# Nanobody mutations at the conglutin interface

The target is conglutin from Arachis hypogaea: MRRERGRQGDSSSCERQVDRVNLKPCEQHIMQRIMGEQEQYDSYDIRSTRSSDQQQRCCDELNEMENTQRCMCEALQQIMENQCDRLQDRQMVQQFKRELMNLPQQCNFRAPQRCDLDVSGGRC

The starting nanobody, numbered sequentially like the target, is: QVQLQESGGGLVQPGGSLRLSCAASGFIDDNSILSWVRQAPGEGREWVSSIILYLNMAWYADSVKGRFTIARDNVKNTLYLLMDSLKSDDTAVYYCAKLKAIRSVDGDDYWGQGTQVTVSS

All structures and effects on binding are computed, and none has been tested experimentally.

## CDR2 and CDR1 contacts

The first design changes Leu55 to Asn and Trp59 to Ser in the binder's CDR2. In the starting nanobody, the initial reference, Leu55 lies against target Glu27, Gln28 and Met31, while Trp59 covers target Met31, Met35 and Gln38. Modeled together, the mutations appear to impair binding severely. No reliable pose emerges. Small polar side chains probably cover the target's methionines poorly, although the two effects cannot be separated.

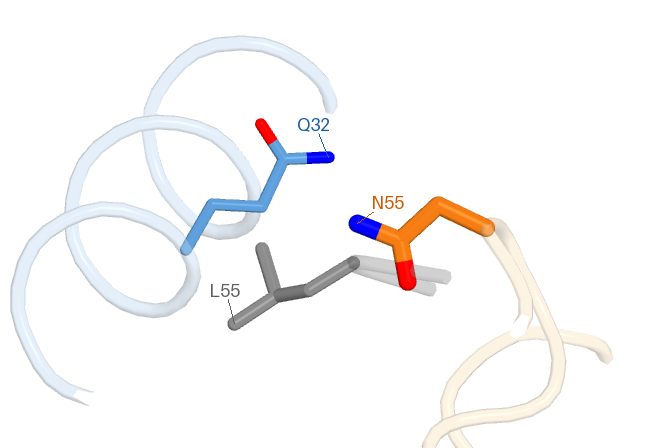
Leu55 to Asn near target Gln32, with the old binder laid onto the new pose, the old side chain gray, the new one orange and target residues blue. Each close-up shows one of several predicted models, with close polar atoms joined by dashes; a bond that most other predictions lack is treated as absent in the text.

Consider next binder Asn31 to Asp with Arg103 to Gly. Asn31 in CDR1 hydrogen-bonds to target Arg86, whereas Arg103 in CDR3 has no stable partner. The pair hurts predicted binding and is dropped. The pose is uncertain, so contacts offer no explanation, though glycine may loosen CDR3.

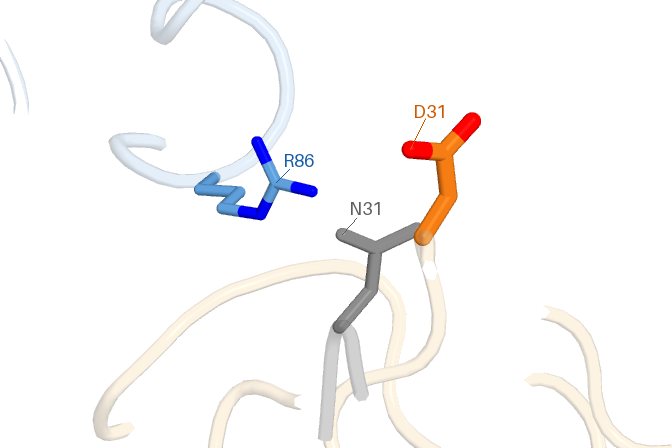
Asn31 to Asp beside target Arg86.

Another design pairs binder Asn31 to Asp with Ile33 to Val, changing two CDR1 residues that touch target Arg86. Its affinity is estimated to be close to that of the reference, which stays. Asp31 keeps the backbone hydrogen bond and forms a salt bridge with that arginine, Val33 still rests against it, and contacts appear elsewhere with target Ser43 and Ile46. Aspartate is tolerated here, which suggests that Gly103 contributes to the preceding loss.

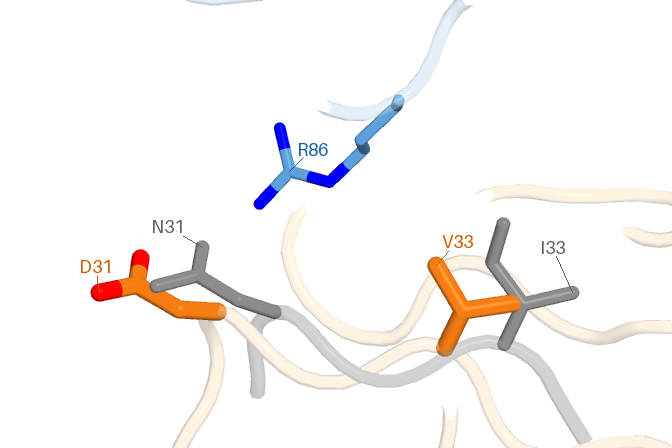
Asn31 to Asp and Ile33 to Val around target Arg86.

Binder Asn31 to Trp is then combined with Met57 to Ile. Asn31 bonds to target Arg86, and Met57 in CDR2 lies along target Gln28, Gln32 and Gln38. With both in place, the binder is predicted to fall far below the reference. It adopts no dependable pose. Tryptophan may crowd the arginine, or branched isoleucine may fit less well than flexible methionine.

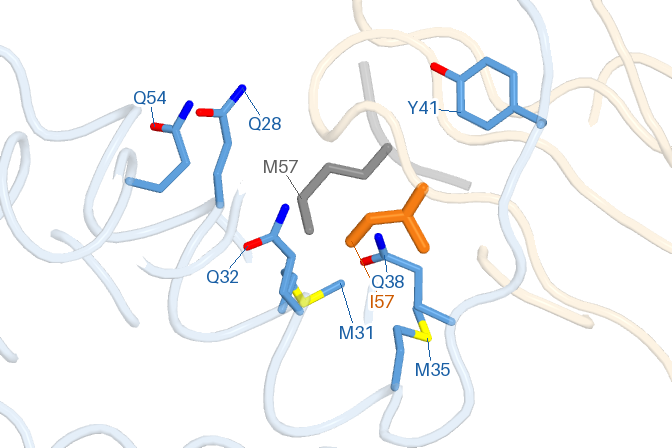
Met57 to Ile among target residues including Gln28, Met31, Gln32 and Gln38.

## CDR3 and the surface around target Arg86

Binder Arg103 to Met replaces a CDR3 residue that has no persistent target contact. The mutation is expected to leave affinity about unchanged, and it is not kept. Met103 reaches target Met35, but this nonpolar contact evidently adds little in this background.

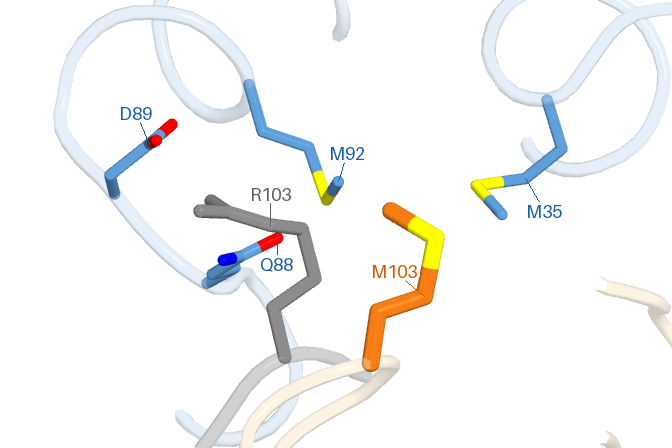
Arg103 to Met with target Met35, Gln88, Asp89 and Met92.

The next design changes binder Ile102 to Trp. The isoleucine sits among target Met31, Met35 and Met92, and its backbone hydrogen-bonds to that of target Arg86. In the model, the mutation appears to weaken binding greatly. The complex cannot be placed with confidence, plausibly because the indole is too large for the space between the methionines.

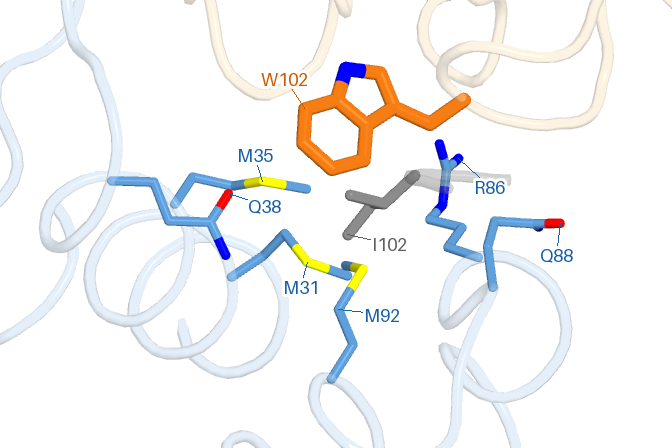
Ile102 to Trp with target Met31, Met35, Arg86 and Met92.

One position earlier in CDR3, Ala101 to Phe enlarges a binder residue that touches target Arg86 and Gln88. It helps predicted binding, and this design becomes the reference. Phe101 retains both contacts and adds target Leu87, although binder Ile33 loses contact with target Arg86. The ring probably covers surface that a methyl group cannot reach.

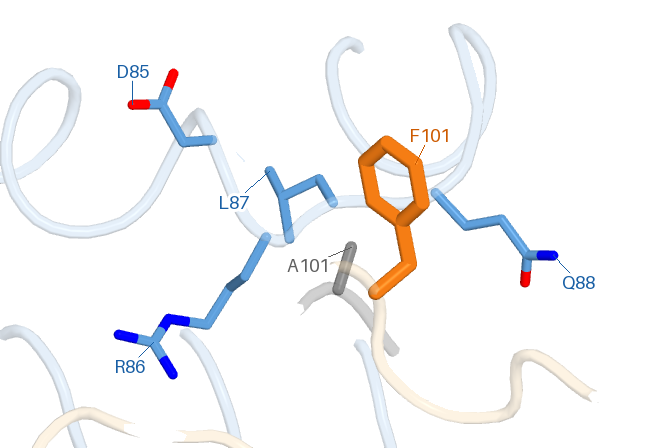
Ala101 to Phe against target Asp85, Arg86, Leu87 and Gln88.

Binder Ile52 to Glu places an acid in CDR2, where isoleucine leans on target Arg86. This variant's affinity is estimated to be lower than that of the reference. Glu52 forms a salt bridge with the arginine, and a few contacts appear elsewhere. However, binder Asn31 loses its backbone hydrogen bond to that residue, binder Ile102 stops packing against it, and binder Tyr54 loses its hydrogen bond to target Glu27. The charge pair seems not to repay the disturbance around it.

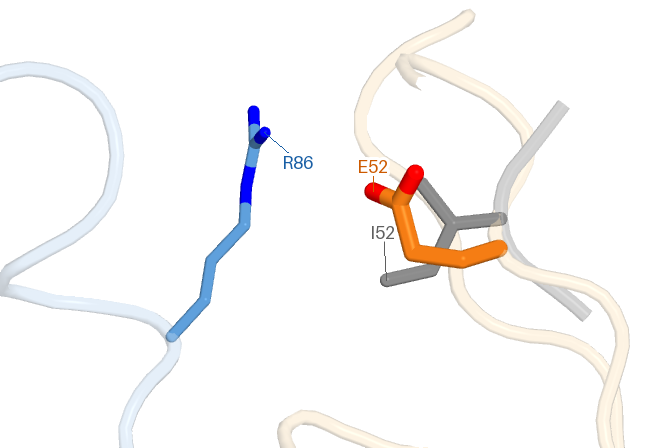
Ile52 to Glu beside target Arg86.

Phe101 to Ser and Ile102 to Val together shrink two binder CDR3 side chains. In the reference, Phe101 spans target Arg86, Leu87 and Gln88, and Ile102 meets target Met35 and Arg86. With this pair, the modeled binder appears to underperform the reference by a wide margin. No well-defined pose remains. Lost nonpolar packing is a likely cause, but the share of each mutation is unknown.

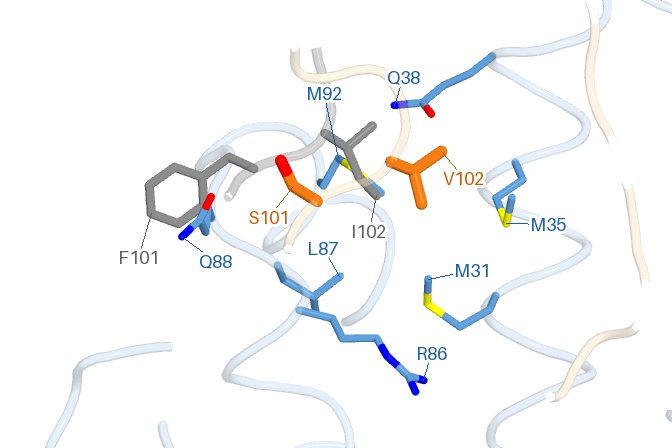
Phe101 to Ser and Ile102 to Val with target Met35, Arg86, Leu87 and Gln88.

The following design combines binder Ala58 to His with Arg103 to Met. Ala58 in CDR2 grazes target Gln38, and Arg103 now rests on target Met35. The combination is expected to raise affinity and becomes the reference, retaining Phe101. The pose shifts, with Met103 contacting target Met35 and Gln88 and making a backbone hydrogen bond to the latter, while His58 only brushes target Gln40. Binder Ile33 regains target Arg86, and binder Phe101 leaves target Leu87. Because Met103 is neutral in the starting nanobody, the gain may depend on His58, on the Phe101 background, or on both.

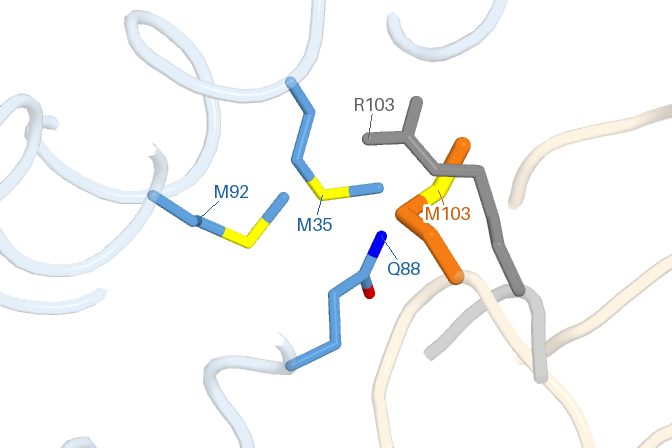
Arg103 to Met with target Met35, Gln88 and Met92.

Binder Phe101 to Ser is next modeled alone, removing the ring that lies on target Arg86 and Gln88. Predicted binding is sharply impaired. No trustworthy pose is found. With binder Ile102 unchanged, the serine is sufficient for a large loss, presumably because it is both small and polar.

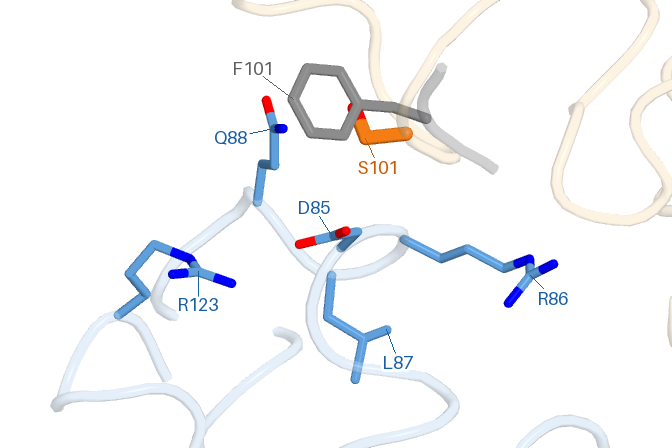
Phe101 to Ser with target Arg86, Leu87, Gln88 and Arg123.

## CDR2 at the target's Gln28 helix

Binder Leu55 to Thr is paired with Asn56 to His. Leu55 contacts target Glu27, Gln28, Met31 and Gln83, whereas Asn56 only skims target Gln28. The pair hurts predicted binding badly. The pose is unresolved, and the shorter, more polar threonine may fail to fill the leucine's place on the helix.

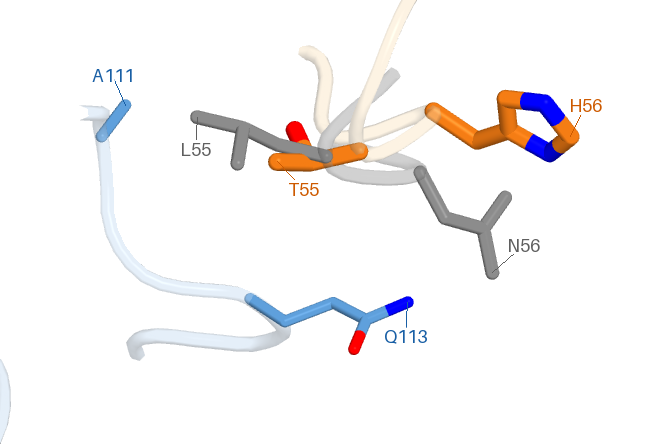
Leu55 to Thr and Asn56 to His near target Ala111 and Gln113, with the old binder superimposed on the new pose.

Binder Asn56 to His alone changes just the residue at the edge of target Gln28. The variant's estimated affinity is lower than the reference's, though the loss is smaller than with Thr55 included. His56 hydrogen-bonds to target Lys24 and makes a backbone hydrogen bond to target Gln28. The pose shifts, bringing binder His58 and Tyr60 onto target Gln40 while binder Tyr54 loses its packing against target Glu27. The new polar contacts may come at the cost of a poorer overall fit.

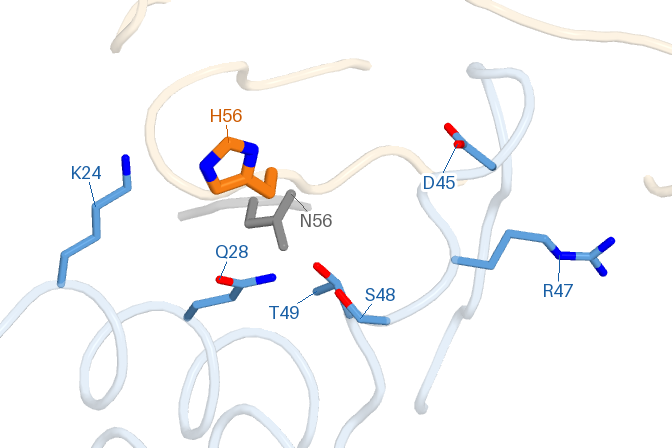
Asn56 to His with target Lys24, Gln28, Asp45 and Arg47.

## The CDR loops across the Arg86 and Gln28 surfaces

Binder Phe101 to Asp puts a negative charge where the ring meets target Arg86 and Gln88. With aspartate in place, the binder is predicted to trail the reference by far. Despite the nearby arginine, no credible pose forms. As with serine, the result suggests that this position needs nonpolar surface.

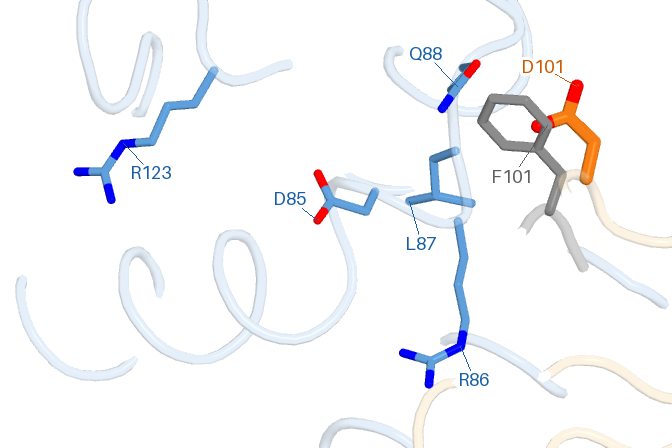
Phe101 to Asp with target Asp85, Arg86, Gln88 and Arg123.

Binder Ile33 to Val is combined with Leu53 to Asn. Ile33 touches target Arg86, while Leu53 in CDR2 makes no lasting target contact. The mutations are expected to raise affinity greatly, and both enter the reference. Val33 still meets the arginine, and Asn53 has no steady partner either. Elsewhere, binder Asn31 gains a hydrogen bond to target Gln83, binder Trp59 gains one to the backbone of target Met35, and binder Phe101 recovers target Leu87. Binder Leu55 loses its backbone bond to target Gln28. The mutated residues' own contacts do not explain the gain. The loops may settle more favorably, but neither mutation is tested alone.

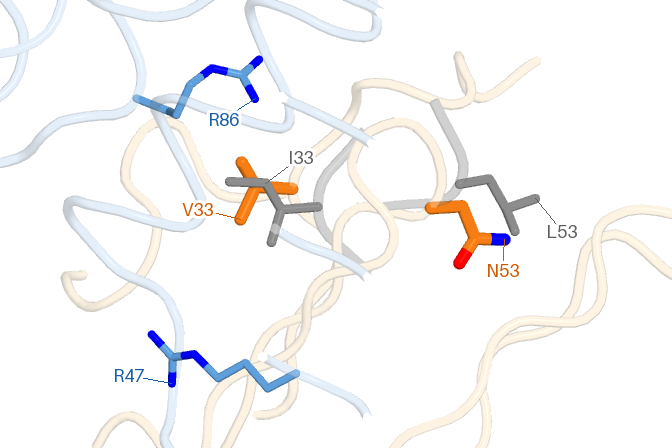
Ile33 to Val and Leu53 to Asn with target Arg47 and Arg86.

Binder Leu55 to Gln introduces an amide where leucine lies against target Glu27, Gln28, Met31 and Gln83. As modeled, it appears to impair binding severely and is discarded. The pose becomes unreliable, as in the designs carrying asparagine or threonine here, which suggests that this site needs a hydrophobic side chain.

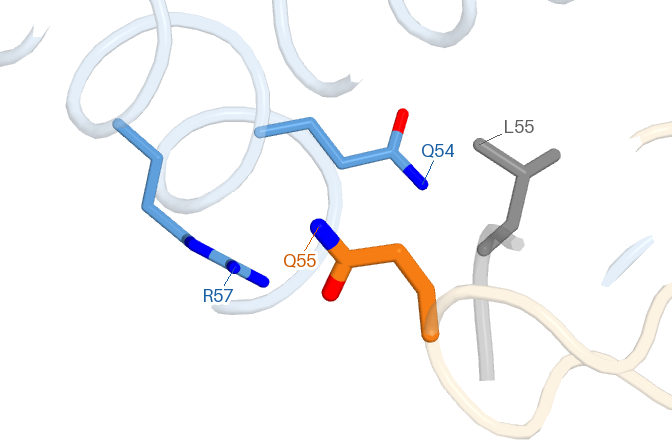
Leu55 to Gln near target Gln54 and Arg57, with the old binder overlaid on the new pose.

## The whole interface

The best design carries Ile33 to Val, Leu53 to Asn, Ala58 to His, Ala101 to Phe and Arg103 to Met. Its interface is modeled with confidence, and it is predicted to bind far better than the starting nanobody.

Its sequence is: QVQLQESGGGLVQPGGSLRLSCAASGFIDDNSVLSWVRQAPGEGREWVSSIINYLNMHWYADSVKGRFTIARDNVKNTLYLLMDSLKSDDTAVYYCAKLKFIMSVDGDDYWGQGTQVTVSS

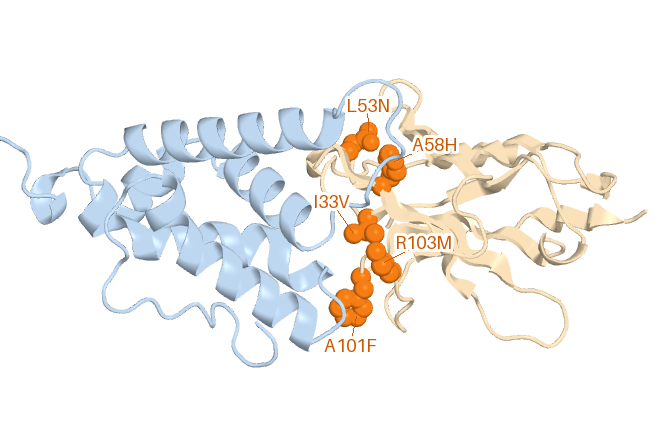
The final complex, with the target pale blue, the binder pale orange and side chains that differ from the start as orange spheres.

The predictions favor a binder that covers target Met31 and Met35 with nonpolar side chains and surrounds target Arg86 with packing and backbone hydrogen bonds. In CDR3, this means an aromatic ring at 101, a medium-sized aliphatic residue such as isoleucine at 102, and methionine at 103, whose benefit appears only alongside Phe101 and His58. In CDR2, they favor leucine at 55 against the Gln28 helix. Binder Tyr54 lies on the same helix, and Met57 and Trp59 cover the methionine patch, although none of these three is tested singly. In CDR1, Asn31 supplies hydrogen bonds, and the small Val33 is favored together with a polar Asn53 in CDR2.

The predictions disfavor polar residues at binder positions 55 and 101, tryptophan at 102 and histidine at 56. They also give no support to placing acids around target Arg86, since no design with one at binder position 31, 52 or 101 improves on its reference, even when a salt bridge forms.